A tryptophan on a short helical stretch is the most distinctive residue of this site on an ATP-grasp domain-containing protein from Serratia, the target for a series of antibody Fv mutants. All structures and binding effects described here were computed, and none is an experimental result.

Target sequence: MNEKLGIPLKVWNGIEFGSYIEIAQEVQSKSDDTKRWIALYALQKMTEEMKNSVHSYDFIKKSKDFMYCVVDFEIPIRIIEFNDGFDVGDAVNLKYFTADTEDELVSIFKKEGINPELFVPPWRCDYPT

Starting Fv: VH: QVQLVQSGAEVKKPGASVKVSCKASGYNLFGAYIEWVRQAPRQGLEWMGEIDFGDGSTRLNQKFKDRVTMTRDTSTSTVYMELSSLRSEDTAVYYCARSPYRHLIRYWGQGTLVTVSS VL: DIVMTQTPLSLSVTPGQPASISCRSSQSLENDLGYINTYWYLHKPGQPPQLLIYEADYRDSGVPDRFSGSGSGTDFTLKISRVEAEDVGVYYCMQLVQYPRTFGGGTKVEIK

The predicted pose of the binder on its target:
Amino acid sequence: MNEKLGIPLKVWNGIEFGSYIEIAQEVQSKSDDTKRWIALYALQKMTEEMKNSVHSYDFIKKSKDFMYCVVDFEIPIRIIEFNDGFDVGDAVNLKYFTADTEDELVSIFKKEGINPELFVPPWRCDYPT
Amino acid sequence: QVQLVQSGAEVKKPGASVKVSCKASGYNLFGAYIEWVRQAPRQGLEWMGEIDFGDGSTRLNQKFKDRVTMTRDTSTSTVYMELSSLRSEDTAVYYCARSPYRHLIRYWGQGTLVTVSS
Amino acid sequence: DIVMTQTPLSLSVTPGQPASISCRSSQSLENDLGYINTYWYLHKPGQPPQLLIYEADYRDSGVPDRFSGSGSGTDFTLKISRVEAEDVGVYYCMQLVQYPRTFGGGTKVEIK
């Protein structure tokens, strides 16, 4: 466990060693017809080219000067089941938070009711990619 | 619902080349890698290489390095695998597959049969 | 190249009975971060390969719980607690520890 953040150490080490730039968890959705994820992006691990790409999500572009971004969003189950592929661009009710320090991340987790112990690599929760 | 759609079957003569396409839906640049795997009749699965969709860089199996080229077109979300100097042993079904962060190979195209016969 | 050796080459199983498939690698499949990069696939005729187990013992989404993976180091096992008709096909182990990516030779599972 990362003592300060409360994130499983093996999961956080993947961020630190550059194996992935985001970690995520699927959480209980606000409605019966959506699925919901919370993700933490380590923006300092992204190149300037990646941050500024035309293919980057709006919340990444708007957060590019920060060290971290936490995003909370839902995707309609109809899109998941019936569309030929989906990603975070299909999200509804998207909100995001920025942080420059681990202390600020802890504050976001507490304020938003996010359990950092539940973070996994993106593929372990079917994170939309 | 298919997330990777490949081009149709091809019949080629020895010495020719084949170019197989693989269109990916819902694609973004973060962790977007496409693997190519083939299977000859009554044989096992064989990894051919991968391409990073974001920057076009590739990692190729040395067995095919001189004969295989992988490219991508970001505007159409399509990757291509071209195998040259075809031999009869290159007769196989060729699969593209999506590899999030090169950590696992989870989503597969439907396969493209390439038949090499004289 | 990492060699992946599967045993047995084939299994003929009475419906409802368990099956066990072994995969042995020529070197450790733990990567530098401590992940075990070993995977199991089922390949049915006319279909693309299907991921069953990732990281040695994680079931992929939608895979029935009668499938389980185990192992570490160089020795890995896939178990099917009760074989059903839809489980027929060729099972492959695979590694992502290093390039080139390599598969085991396959284990054909049939119903008798």

Numbering is sequential along each chain. Binder residues are marked VH or VL, and unmarked residues belong to the target. At the start, the tryptophan, Trp123, was surrounded by VH Tyr101, VH His103, VH Leu104, VH Arg106, VL Tyr54 and VL Glu55. CDR-H1 covered a second patch around Ile21, Met50, His55 and Tyr57, while CDR-L1 reached Lys10 and Phe17. Each mutant was compared with its parent, the best design up to that point.

VH His103Phe, in CDR-H3, sent computed binding sharply down. The histidine had rested against Trp123, and phenylalanine offered a ring without its polar nitrogens. The mutant could not be placed reliably on the target, so no new contacts were available to explain the loss.

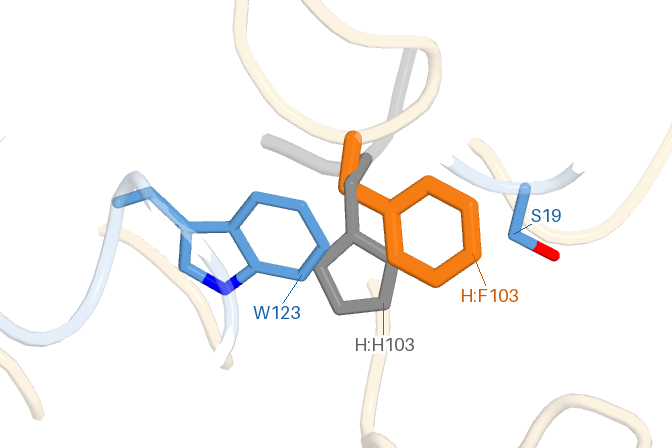
VH His103Phe near Ser19 and Trp123, with the old side chain in gray, the new one in orange and target residues in blue. Dashes in these pictures mark polar contacts in a single prediction; some don't hold up in repeat predictions, and the text doesn't count them.

VH Arg106Asn was expected to hurt badly. This CDR-H3 arginine had lain against Trp123 and hydrogen-bonded to its backbone. Asparagine is probably too short to do the same, although the mutant gave no dependable structure in which to check.

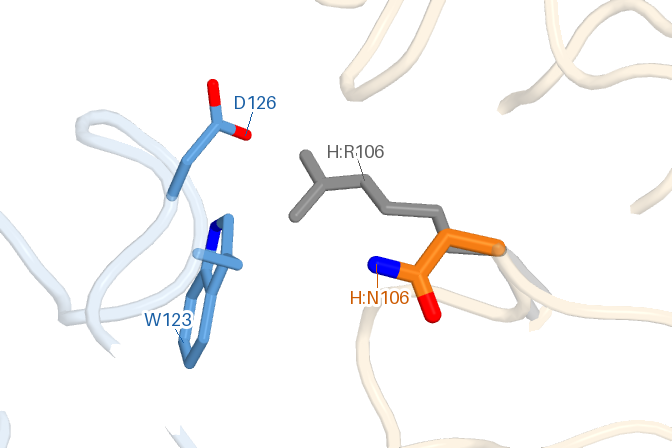
VH Arg106Asn, overlaid on the parent's pose, with Trp123 and Asp126.

VH Gly54Phe, in CDR-H2, was expected to be a stronger binder and became the parent. Glycine had made no consistent contact, whereas phenylalanine grazed Ser53. So light a touch hardly explains the gain, though the ring did bring nonpolar surface to the edge of the site.

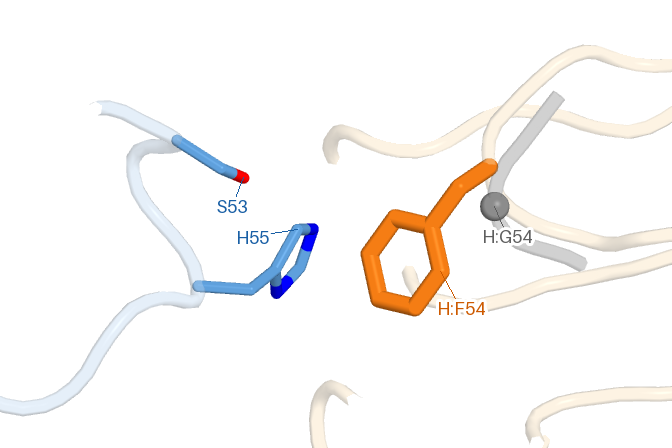
VH Gly54Phe with Ser53 and His55.

With VH Gly26Glu/Leu29Asp, in CDR-H1, computed binding went down. The glycine had only skimmed the loop from Gly85 to Asp87, and glutamate put a negative charge close to Asp87. At VH 29, aspartate gave up the leucine's contact with His55 and met Thr129 instead. Repulsion or lost packing could have been responsible, but the edits were not separated.

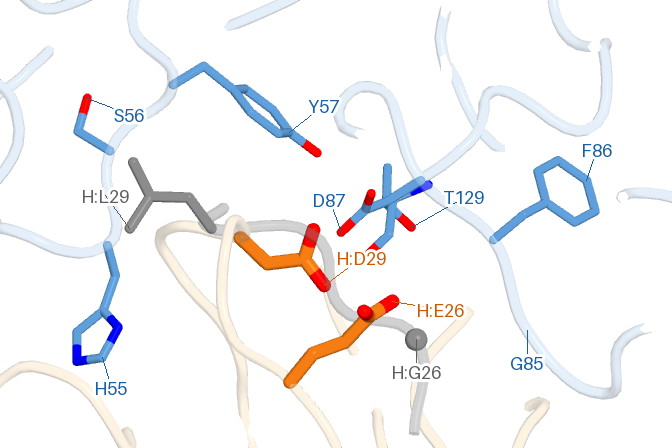
VH Gly26Glu/Leu29Asp with His55, Tyr57, Phe86, Asp87 and Thr129.

VH Arg106Ile was expected to be a far weaker binder. Isoleucine's side chain cannot donate the hydrogen bond that arginine made to the Trp123 backbone, and no trustworthy complex emerged. As neither a polar nor a hydrophobic replacement had served, the position seemed to need both reach and a donor.

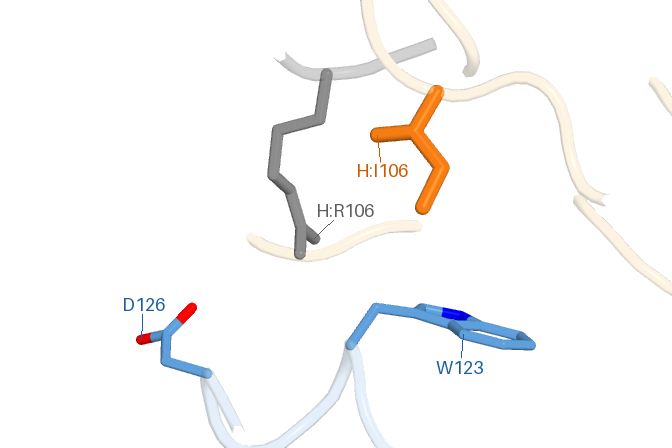
VH Arg106Ile with Trp123 and Asp126.

VH His103Arg lowered computed binding. Arginine lay against Trp123 as histidine had, while contacts elsewhere shifted: VH Gln1 left Phe86, and VH Asn28 gained a hydrogen bond to Tyr57. A flexible, charged chain may have suited this spot less than a ring, but the contacts gave no clear cause.

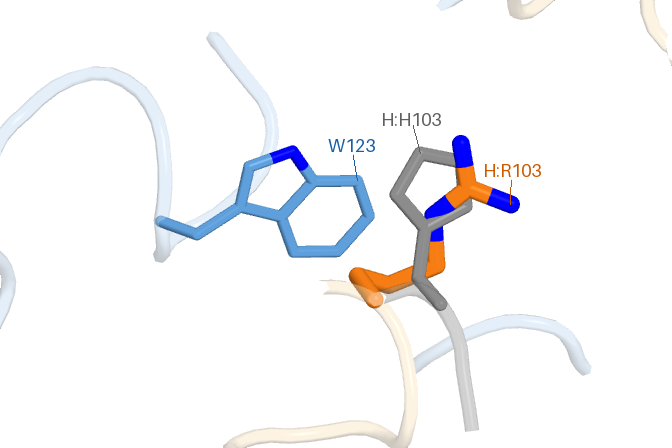
VH His103Arg beside Trp123.

VL Tyr35Phe, in CDR-L1, was expected to help and was carried forward. The tyrosine had hydrogen-bonded to the target in the starting design, but in the parent it merely leaned on Lys10. Phenylalanine kept that contact and added Pro121. Removing a hydroxyl with no partner on the target plausibly made the ring easier to bury beside the proline.

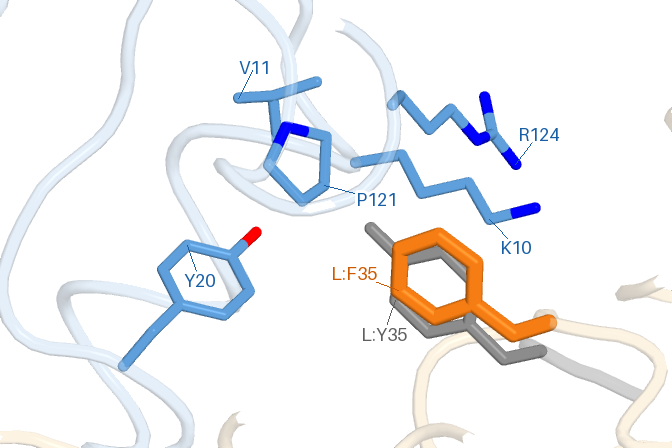
VL Tyr35Phe with Lys10, Val11, Tyr20, Pro121 and Arg124.

With VH Phe30Ile, computed binding went up, and the edit was kept. The CDR-H1 phenylalanine had touched Ile21, Met46, Met50 and Ser56, of which isoleucine retained Ile21 and Met50. VH Gln1 traded Phe86 for a backbone hydrogen bond with Ile80, and VH Asn28 lost Thr129. The smaller, branched side chain may have fitted this hydrophobic patch more comfortably, though the contacts alone did not show why.

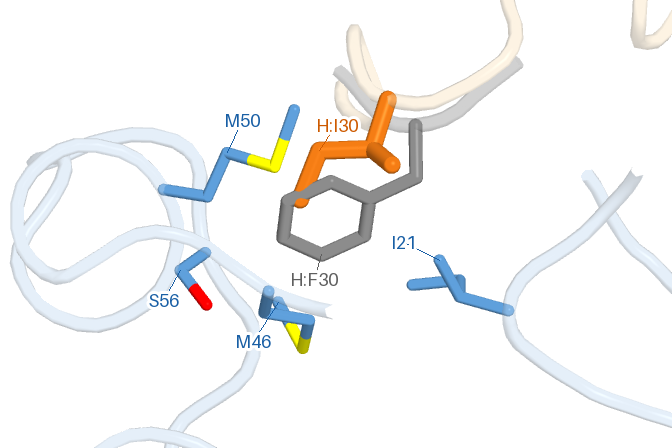
VH Phe30Ile with Ile21, Met46, Met50 and Ser56.

VH Arg98Lys, at the base of CDR-H3, was expected to hurt. Lysine preserved both the charge and the hydrogen bond to the Thr129 backbone, so the local contacts did not account for the drop. The visible loss lay elsewhere, in a hydrogen bond between VL Ser61 and Asp126.

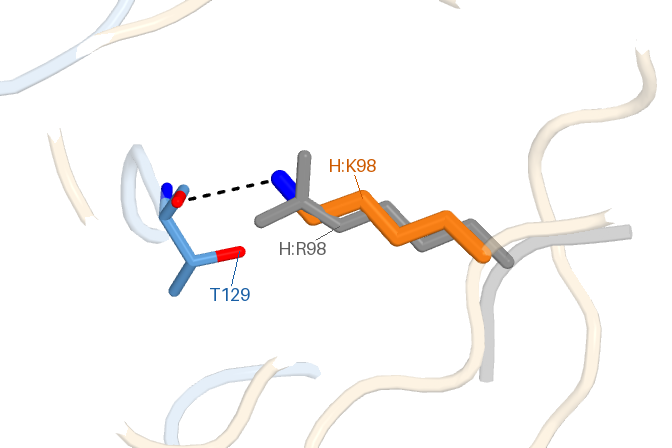
VH Arg98Lys beside Thr129.

VH Phe54Arg brought computed binding down steeply. In the parent, the phenylalanine had settled against Glu49 and Met50. Arginine kept only Met50 and formed no salt bridge with Glu49, while VH Ile30 lost Met50 and VH Arg98 its bond to Thr129. Despite the nearby acid, this surface appeared to prefer a nonpolar ring to a positive charge.

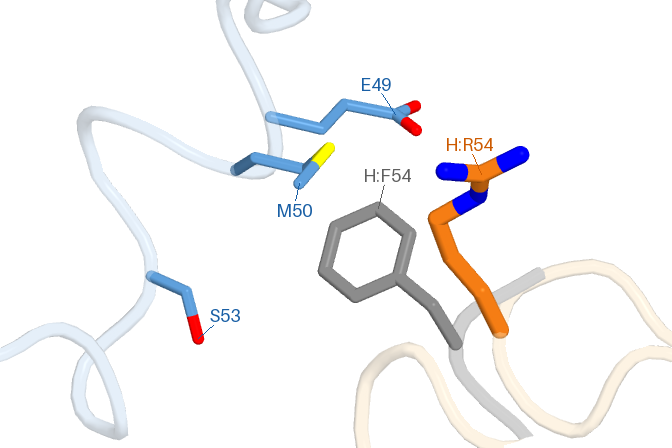
VH Phe54Arg with Glu49, Met50 and Ser53.

The double mutant VH Phe54Val/Tyr101Phe was expected to be a much weaker binder. Valine reached Met50 but no longer Glu49. In CDR-H3, phenylalanine kept the tyrosine's packing against Tyr20, Glu22, Pro122 and Trp123 and added Ile21, but lacked the hydroxyl that had bonded to Glu22. Either loss could have mattered, and their shares were unresolved.

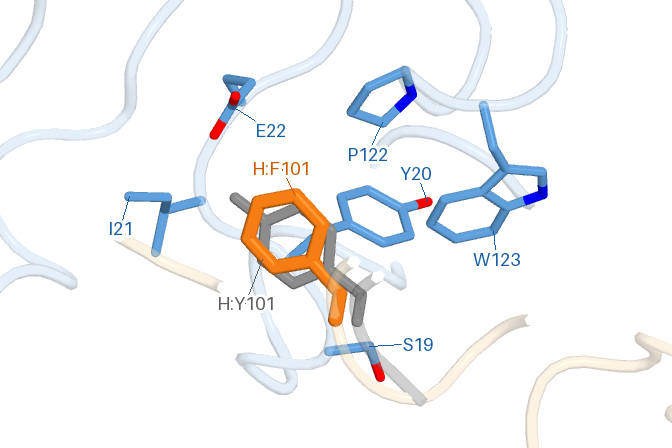
VH Tyr101Phe with Ser19, Tyr20, Ile21, Glu22, Pro122 and Trp123.

VH His103Phe/VL Asn37Met raised computed binding, and both edits entered the parent. Where histidine had met only Trp123, phenylalanine also covered Ser19 and Tyr20, a largely aromatic setting that suits it. Elsewhere, VH Tyr27 gained Tyr57, and the VH Thr74 backbone bonded to His55. VL 37, in CDR-L1, made no lasting target contact as either residue. VH His103Phe alone had been strongly unfavorable in the starting design, so the difference presumably arose from an indirect effect of the methionine, from the edits kept in between, or from both.

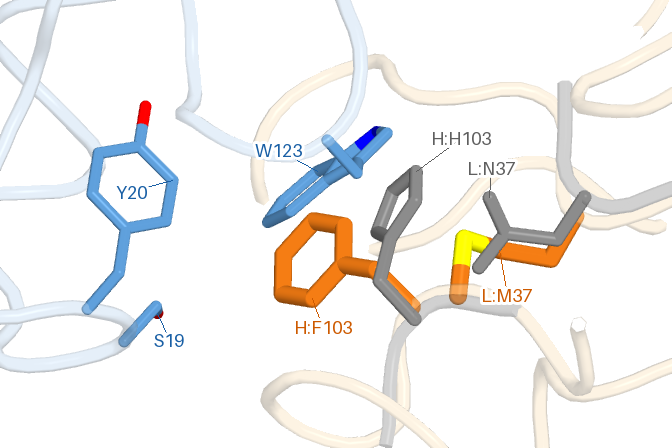
VH His103Phe/VL Asn37Met with Ser19, Tyr20 and Trp123.

VH Leu104Pro was expected to hurt severely. Proline still touched Trp123, as leucine had, but VH Tyr101 lost its contact with that residue, and VH Tyr27 came away from Val54 and His55. Proline restricts the backbone and lacks an amide hydrogen, so it may have distorted CDR-H3 and displaced its neighbors.

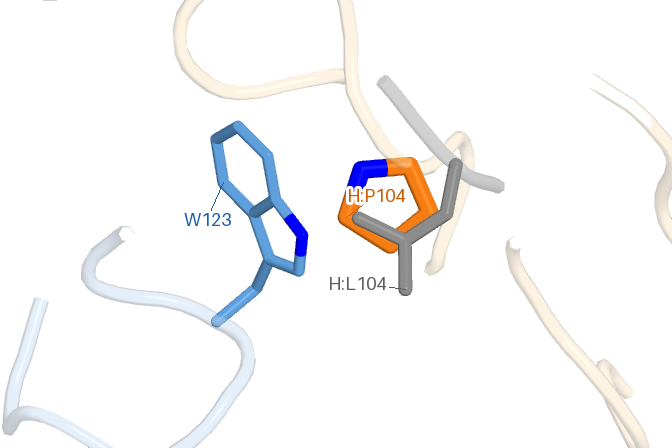
VH Leu104Pro beside Trp123.

VL Asp32Arg left computed binding about the same. Neither side chain engaged the target consistently from this CDR-L1 position, which probably explains why a charge reversal was tolerated. VH Tyr27 lost contacts with Val54, His55 and Tyr57 at no evident cost, and the parent was retained.

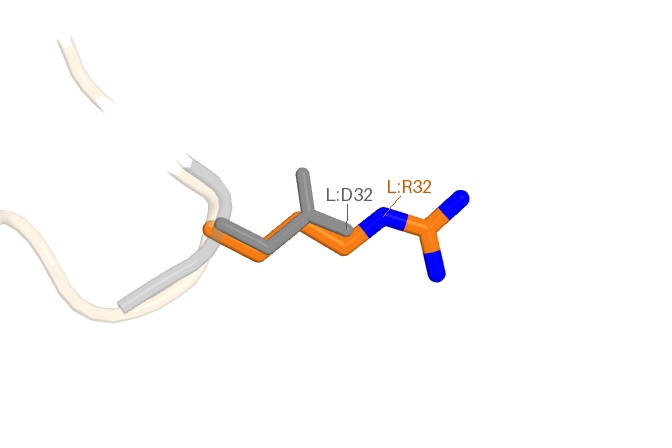
VL Asp32Arg, with no target residue close enough to be drawn.

VH Leu29Ala was expected to make little difference and was not adopted. Alanine maintained the leucine's contact with His55, although VH Thr74 lost its bond to that residue and VH Gln1 left Phe86. A methyl group was apparently enough here.

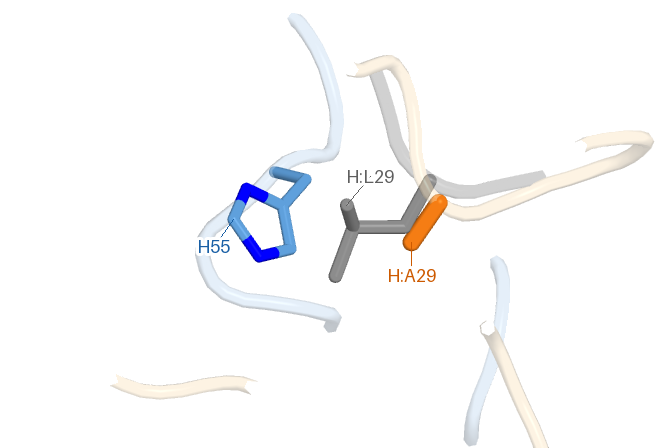
VH Leu29Ala beside His55.

The best design combined VH Phe30Ile/Gly54Phe/His103Phe with VL Tyr35Phe/Asn37Met. It was expected to be a far stronger binder than the starting Fv, and its interface was predicted with confidence.

Final Fv: VH: QVQLVQSGAEVKKPGASVKVSCKASGYNLIGAYIEWVRQAPRQGLEWMGEIDFFDGSTRLNQKFKDRVTMTRDTSTSTVYMELSSLRSEDTAVYYCARSPYRFLIRYWGQGTLVTVSS VL: DIVMTQTPLSLSVTPGQPASISCRSSQSLENDLGFIMTYWYLHKPGQPPQLLIYEADYRDSGVPDRFSGSGSGTDFTLKISRVEAEDVGVYYCMQLVQYPRTFGGGTKVEIK

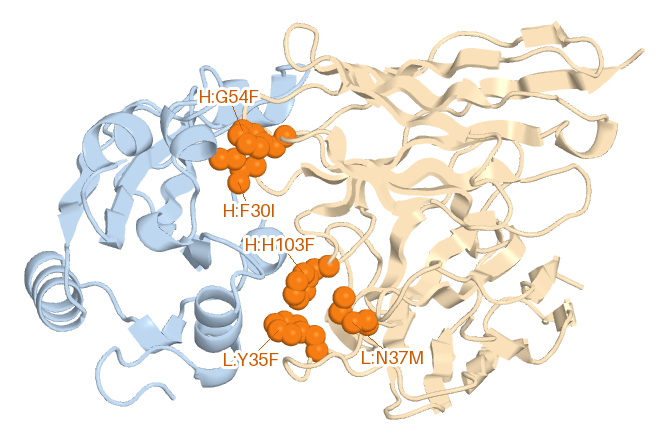
The whole final complex, with the target in pale blue, the binder in pale orange and side chains that differ from the start as orange spheres.

Overall, the predictions favored a binder that enclosed Trp123 with CDR-H3: arginine at VH 106 to reach its backbone, leucine at VH 104 to lie against it, and tyrosine at VH 101, which also bonded to Glu22. Phenylalanine at VH 103 extended this cluster to Tyr20, but was favored only in the later background with VL Met37. VL Tyr54, VL Glu55 and VL Tyr58, never varied, held Trp123 and Arg124 through aromatic packing, hydrogen bonds and a salt bridge.

Around that core, the predictions favored nonpolar side chains: isoleucine at VH 30 against Ile21 and Met50, phenylalanine at VH 54 over Glu49 and Met50, and phenylalanine at VL 35 against Lys10 and Pro121. Alanine at VH 29 and arginine at VL 32 were tolerated. The predictions disfavored shorter residues at VH 106, proline at VH 104, arginine at VH 54 or VH 103, lysine at VH 98, paired acids at VH 26 and VH 29, and shrinking VH 54 while removing the VH Tyr101 hydroxyl.